The target is the archaeal large ribosomal subunit protein uL24.

Target sequence: MTRPGKSRKMAHEAPNHRKSDAVRATLSPELRERVRSRSVRVRKNDSVRVLRGEFKGVEGKVTKVLTDVGRITIEGVTREKIAGGTVPVKIHVSNVMVNNLNLDDKWRRQVLEKTS

Starting minibinder sequence: SRLRRAFRRFKRMMAGALPFKNLYVVLRNMFERRGMRRPAEEAERLYRKYRGVEDPKEQIRLFIEEIERYVNSQ

Folding the sequences together gives this model.
């Protein structure tokens, strides 16, 4: 049984439980080697690089994670409102790559070590 | 002109909140995506010219002033 046999790999149809997957972003090649994973749930203070769109090539730290809509904000990435003032640009996680991980959280470190 | 409109859009997007490197990257990328090769090269030249300036506000000010003069001369 081989792969495929992995019928065992469970294919779940559980849409109400996809919010954590909605904020997963790909890892840089260097991080994939260290963590032994292709993606990670993005957290505040992770460093990311934008891969496409008007902000392609921008790098910076994540300042907010909007789990419900799968978007993040990046330090210093803002736009002017018509009424004055500035607001952070919301960037979908599918368009970013994590290139540095915030490992201040002990539990995050433990989880990432288990997957390696 | 097409170049001036693109630059005006850039300025609205970047309302002065980005670090200098990110400001340059967004501008260069915008010019490249629109096929504006010479403006993209000028942005790179000006980035290199001012990346050694220690005061971030002055660094950005000098860069924007000079790239805007270039854009307006085209």
């Amino acid at each position: 049984m081989t792969r495929p046999g992995k019928s065992r790999k469970m294919a779940h149809e559980a849409p109400n439980h996809r919010k954590s997957d909605a904020v997963r972003a790909t890892l840089s090649p260097e991080l994939r080697e260290r963590v032994r994973s292709r993606s990670v749930r993005v957290r505040k203070n992770d460093s990311v690089r934008v891969l496409r769109g008007e902000f392609k090539g921008v790098e910076g730290k994540v300042t907010k994670v909007l789990t419900d809509v799968g978007r993040i904000t990046i330090e210093g990435v803002t736009r002017e409102k018509i009424a004055g003032g500035t607001v952070p640009v919301k960037i979908h996680v599918s368009n970013v790559m994590v290139n540095n991980l915030n490992l201040d959280d002990k539990w995050r470190r433990q989880v990432l070590e288990k997957t390696s | 002109s097409r170049l001036r409109r693109a630059f005006r859009r850039f300025k609205r997007m970047m309302a002065g909140a980005l670090p200098f490197k990110n400001l340059y990257v967004v501008l260069r990328n915008m010019f490249e995506r629109r096929g504006m090769r010479r403006p993209a090269e000028e942005a790179e030249r000006l980035y290199r010219k001012y990346r050694g300036v220690e005061d971030p506000k002055e660094q950005i000010r000098l860069f924007i002033e000079e790239i805007e003069r270039y854009v307006n001369s085209q």

All structures and binding outcomes described here are computed predictions, not measurements.

## Mutant 1: Ala17Thr and Val26Arg

For the binder carrying Ala17Thr and Val26Arg, predicted affinity declines. In the starting binder, Val26 on helix 2 rests against target Phe55, while Ala17, in the preceding loop, only grazes target Gly76 and Thr78. The mutant cannot be placed reliably on the target. A long, charged arginine probably suits the phenyl ring less well than a compact, nonpolar valine, though either mutation could be responsible. The starting sequence remains the working design.

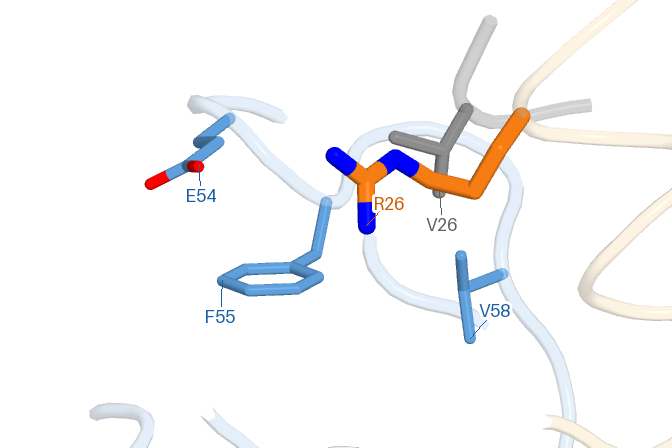
Val26Arg is shown with target Glu54, Phe55 and Val58, with the old side chain in gray, the new one in orange and target residues in blue. Dashes in these pictures mark polar contacts in a single prediction; the discussion ignores those that don't recur across predictions.

## Mutant 2: Met13Trp

The Met13Trp mutant has a predicted affinity similar to that of the working design. Met13, on binder helix 1, lies against target Phe55, whereas the tryptophan leans on neighboring Glu54. The larger side chain seems to trade one contact for another without benefit, and Met13 stays.

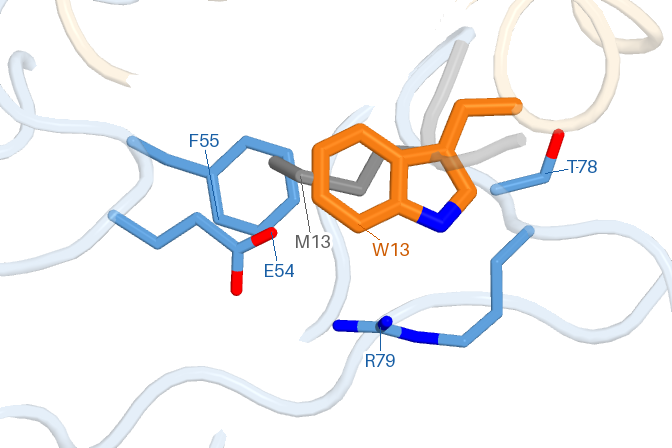
Met13Trp is shown with target Glu54, Phe55, Thr78 and Arg79.

## Mutant 3: Val25Ile

With Val25Ile in place, the binder is predicted to engage the target far better. Val25, on binder helix 2, covers target Gly57, and isoleucine reaches both Gly57 and Val58. Glycine has no side chain, so it leaves room on this strand that an extra nonpolar carbon may help fill.

The whole binder also shifts. Its Met13 now meets target Arg79 and forms a backbone-to-backbone hydrogen bond with target Glu80, to which the backbone of binder Gly16 also bonds. In exchange, binder Leu18 leaves target Gly76, and binder Asn22 loses its hydrogen bond to the backbone of target Glu59. The gain may therefore owe as much to repositioning as to local packing. This mutant becomes the working design.

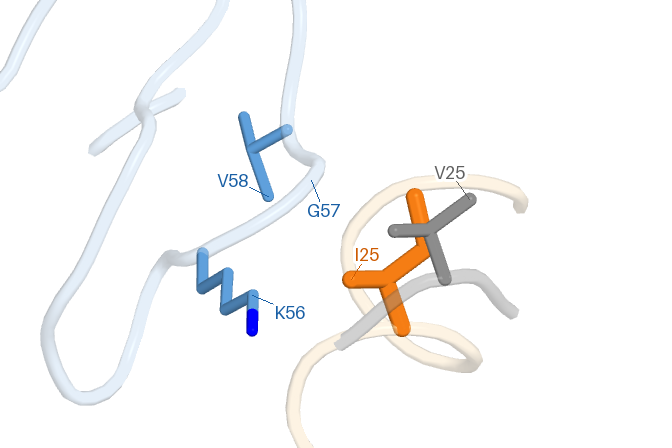
Val25Ile is shown with target Lys56, Gly57 and Val58.

## Mutant 4: Ala17Ser and Arg33Asn

The Ala17Ser, Arg33Asn mutant is expected to bind far less tightly than the working design. Binder Ala17 now nestles against target Thr78 and Arg79, with a backbone hydrogen bond to Thr78; serine merely brushes target Gly76. Binder Arg33 only skims target Gly53 and Glu54, and asparagine finds no lasting partner.

Both hydrogen bonds to target Glu80 disappear, and binder Met13 moves from target Arg79 to Glu54. New contacts from binder Gly16 to target Thr78 and from binder Leu18 to target Gly76 apparently fail to compensate. The rearranged loop suggests trouble at position 17, although the two mutations are not separated. Neither is kept.

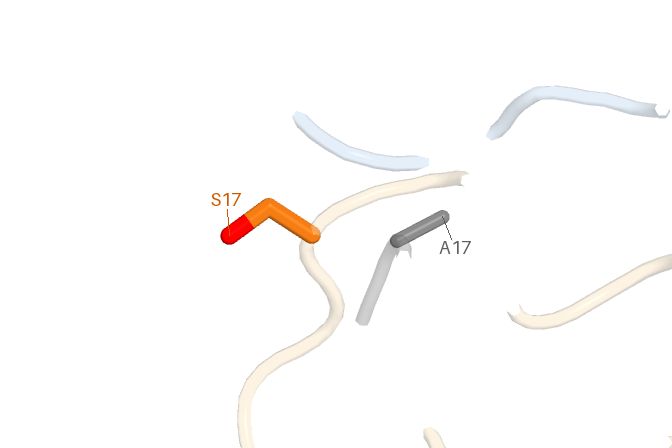
Ala17Ser is shown with the previous binder laid onto the mutant's pose.

## Mutant 5: Gly16Lys

Gly16Lys is one to drop, with far worse predicted binding. The backbone of binder Gly16 hydrogen-bonds to target Glu80, and with lysine no dependable binding arrangement emerges. A positive charge near glutamate might look attractive, but glycine can adopt backbone angles that strain other residues, and the loop may need that freedom.

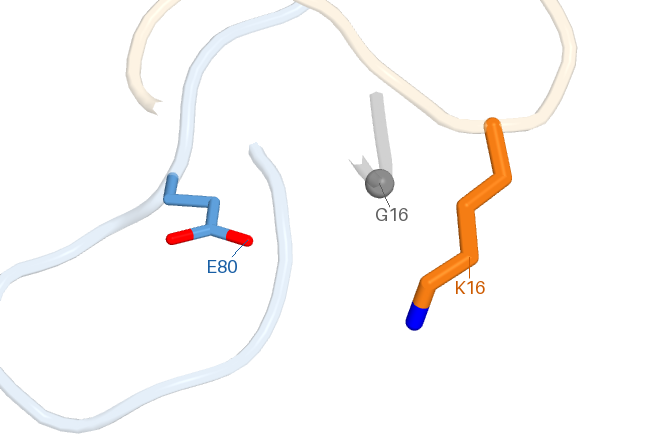
Gly16Lys is shown with target Glu80.

## Mutant 6: Met13Asp and Arg33Phe

The combination of Met13Asp and Arg33Phe is predicted to be affinity-enhancing. Binder Asp13 gives up methionine's packing against target Arg79 but preserves the backbone bond with Glu80. Binder Phe33 makes no consistent contact, where arginine had only a marginal one, and binder Leu18 moves from target Val77 to Phe55.

Aspartate's negative charge may suit the nearby target Arg79, but no salt bridge appears. The contacts do not clearly explain the gain or show which mutation provides it. Both enter the working design.

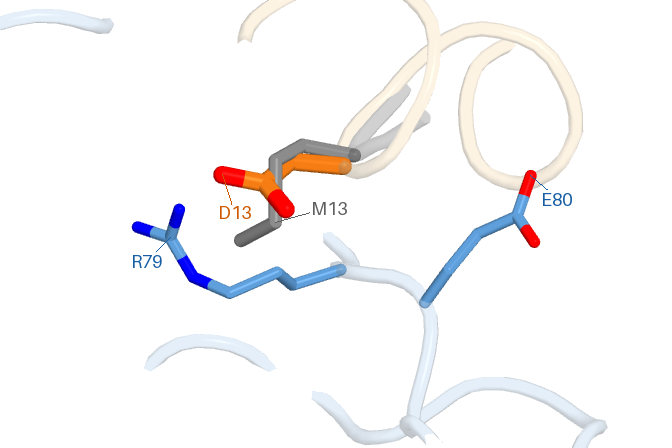
Met13Asp is shown with target Arg79 and Glu80.

## Mutant 7: Val26Arg

For Val26Arg alone, computed affinity falls steeply. Binder Val26 sits against target Phe55, and the arginine mutant has no well-defined position on the target. Unlike mutant 1, this one isolates the mutation. The likely cost is crowding a long side chain into a nonpolar contact while separating its charge from water. Val26 stays.

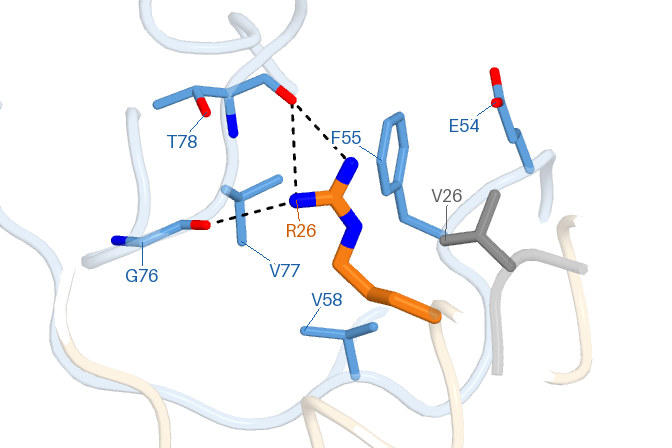
Val26Arg is shown with target Glu54, Phe55, Val58 and Gly76 through Thr78.

## Mutant 8: Ala15Ser and Ala17Gly

The Ala15Ser, Ala17Gly mutant has much lower predicted affinity than the working design. Binder Ala15 hardly reaches target Glu80, whereas binder Ala17 fits closely against target Thr78 and Arg79. The mutant's placement is too uncertain to assign contacts. Glycine removes a packing methyl group and loosens the backbone, which could explain the loss, though the serine may contribute. Both alanines are retained.

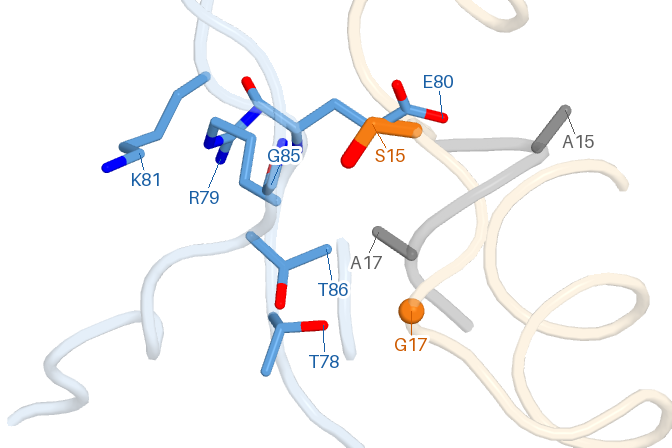
Ala17Gly and Ala15Ser are laid onto the working design's pose, beside target Thr78 through Lys81, Gly85 and Thr86.

## Mutant 9: Asp13Gln and Val26Trp

With Asp13Gln and Val26Trp in place, modelled binding is far worse. The working design uses Asp13 to bond with the backbone of target Glu80 and Val26 to touch target Phe55, but the mutant yields no trustworthy complex. Tryptophan is largely nonpolar yet may be too bulky for valine's space, and losing the charge at position 13 could also matter. Neither mutation is carried forward.

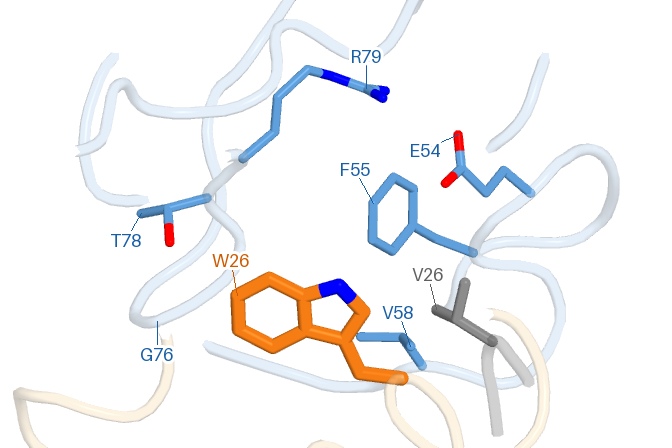
Val26Trp is shown with target Glu54, Phe55, Val58, Gly76, Thr78 and Arg79.

## Mutant 10: Asp13Thr and Met14His

The Asp13Thr, Met14His mutant is expected to bind much more weakly than the working design. Binder Thr13 touches target Arg79 but lacks aspartate's backbone bond with Glu80. Binder His14 lies against target Phe55, as methionine does, and binder Leu18 regains target Val77.

The missing hydrogen bond is a plausible cause, since threonine branches close to the backbone and may distort the end of helix 1. Histidine may also be a poorer partner for the phenyl ring. Both mutations are set aside.

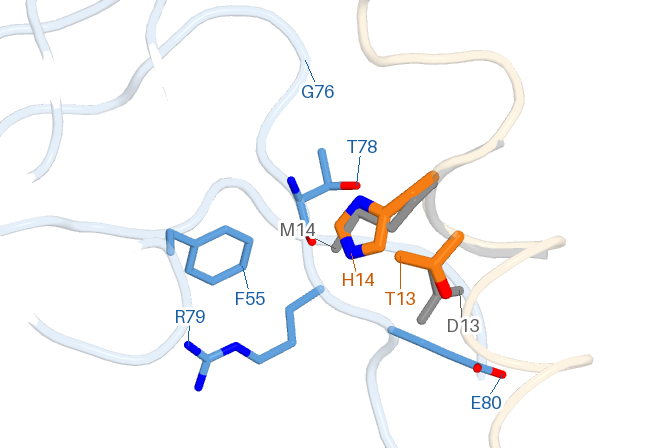
Met14His and Asp13Thr are shown with target Phe55, Gly76 and Thr78 through Glu80, with the previous binder laid onto the mutant's pose.

## Mutant 11: Ala17Ser and Val26Ile

Ala17Ser with Val26Ile is a pair to discard, as predicted binding is far worse. Binder Ala17 normally meets target Thr78 and Arg79, and binder Val26 meets target Phe55; the mutant has no convincing fit. Both mutants containing Ser17 fare badly, which casts suspicion on the added hydroxyl without isolating it. Isoleucine might also crowd position 26.

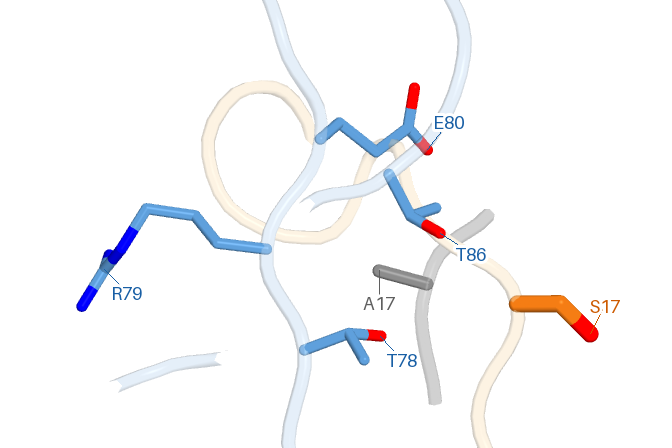
Ala17Ser is laid onto the working design's pose, beside target Thr78, Arg79, Glu80 and Thr86.

## Mutant 12: Pro19Val

Pro19Val is predicted to be strongly affinity-reducing. Pro19, in the binder loop, rests on target Gly76. Valine holds no stable contact, and binder Leu18 next door loses target Phe55. Proline's ring restricts the backbone, so it probably helps position its neighbor as well as making its own contact. Pro19 stays.

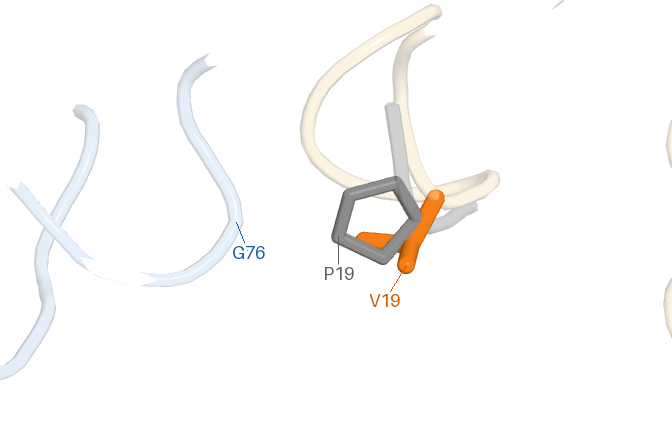
Pro19Val is shown with target Gly76.

## Mutant 13: Met14Tyr

For the Met14Tyr mutant, predicted affinity improves. Met14, on binder helix 1, contacts target Phe55. Tyrosine preserves that contact, also lies along target Arg79, and hydrogen-bonds to target Glu54 and Arg79. Binder Leu18 additionally picks up target Val77 and Thr78.

Tyrosine seems well matched to this mixed surface, offering a ring to the nonpolar atoms and a hydroxyl to the charged groups beside them. The mutation joins the working design.

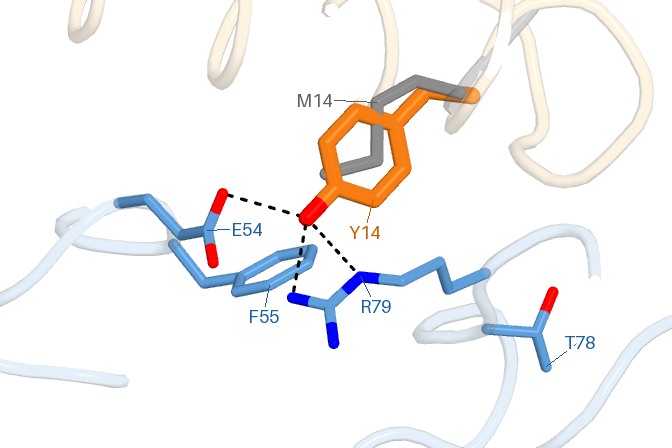
Met14Tyr is shown with target Glu54, Phe55, Thr78 and Arg79.

## Mutant 14: Ile25His and Asn29Glu

The Ile25His, Asn29Glu mutant has far lower computed affinity than the working design. On binder helix 2, Ile25 covers target Gly57 and Val58, while Asn29 hydrogen-bonds to the backbone of target Glu54 and Lys56. How the mutant would sit is unresolved.

Asparagine's amide can both donate and accept hydrogen bonds, whereas glutamate's carboxylate only accepts them. Histidine, meanwhile, puts a polar ring into a nonpolar contact. Either could do the damage, and neither is kept.

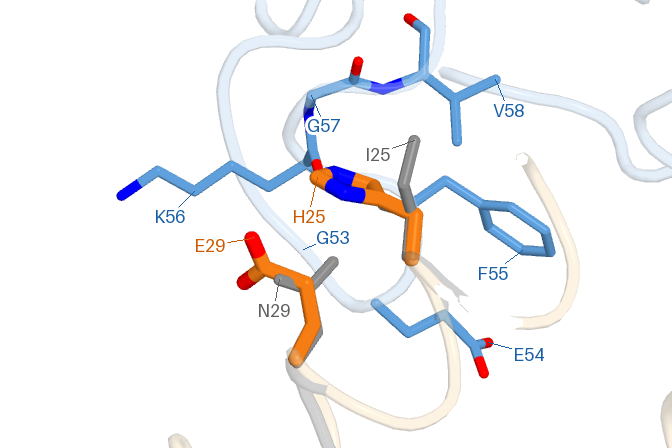
Asn29Glu and Ile25His are laid onto the working design's pose, beside target Gly53 through Val58.

## Mutant 15: Ile25Gln

With Ile25Gln in place, the binder is predicted to engage the target less well. Glutamine retains isoleucine's contacts with target Gly57 and Val58 and even adds a hydrogen bond to the Gly57 backbone. A polar group must give up bonds to water to enter an interface, however, and the new bond probably does not repay that cost. Ile25 stays.

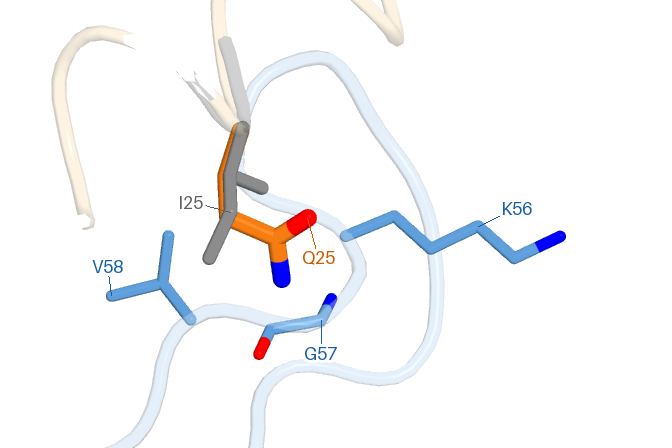
Ile25Gln is shown with target Lys56, Gly57 and Val58.

## Mutant 16: Tyr14Asn and Asn29Tyr

The Tyr14Asn, Asn29Tyr mutant is expected to bind far less tightly than the working design. Binder Tyr14 links target Glu54, Phe55 and Arg79, and binder Asn29 holds the backbone of target Glu54 and Lys56. Swapping the two leaves no reliable binding geometry. Asparagine is probably too short for tyrosine's role, and tyrosine may be too large for a close approach to the backbone. The swap is not adopted.

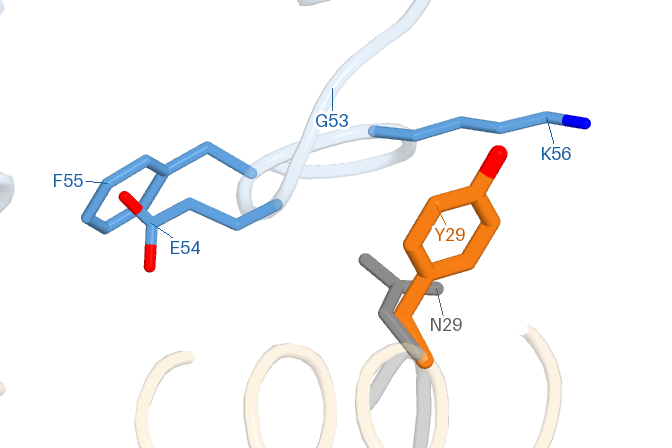
Asn29Tyr is laid onto the working design's pose, beside target Gly53 through Lys56.

## The best design and what the target favors

The best design overall is mutant 13, which carries Met13Asp, Met14Tyr, Val25Ile and Arg33Phe. It is predicted to bind far better than the starting design, and its interface is modelled with confidence.

Final sequence: SRLRRAFRRFKRDYAGALPFKNLYIVLRNMFEFRGMRRPAEEAERLYRKYRGVEDPKEQIRLFIEEIERYVNSQ

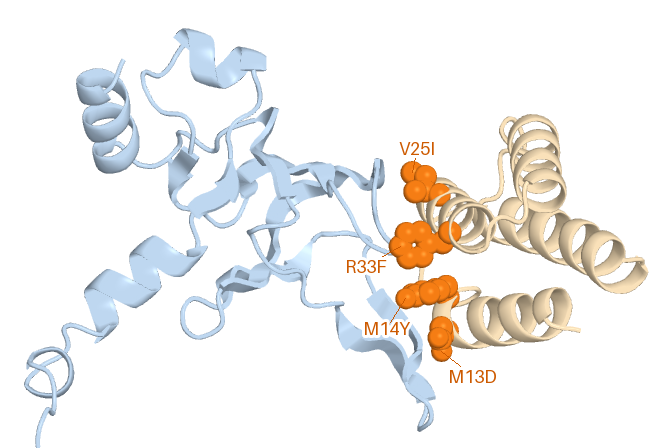
The final complex is shown with the target in pale blue, the binder in pale orange and side chains that differ from the start as orange spheres.

The predictions favor a binder that holds two stretches of the target. Along target Gly76 to Glu80, backbone hydrogen bonds come from binder Asp13, Gly16 and Ala17, with packing from Ala17, Leu18 and Pro19. Loop shape appears important here, favoring glycine at 16, proline at 19 and probably alanine at 17. Aspartate is compatible with position 13, though its contribution cannot be separated from that of Phe33.

Along target Glu54 to Val58, the predictions favor nonpolar isoleucine at binder position 25, compact valine at 26 and a small hydrogen-bonding amide at 29. Two binder residues help bridge the stretches: Asn22 touches target Val58 and bonds to the Gly76 backbone, and Tyr14 supplies an aromatic ring with a polar tip to target Glu54, Phe55 and Arg79.

The predictions argue against arginine at binder position 26, a polar side chain at 25, and replacing the loop's glycine or proline. On the less direct evidence of paired mutations, they also discourage extra bulk at 26, serine or glycine at 17, and large or charged residues at 29.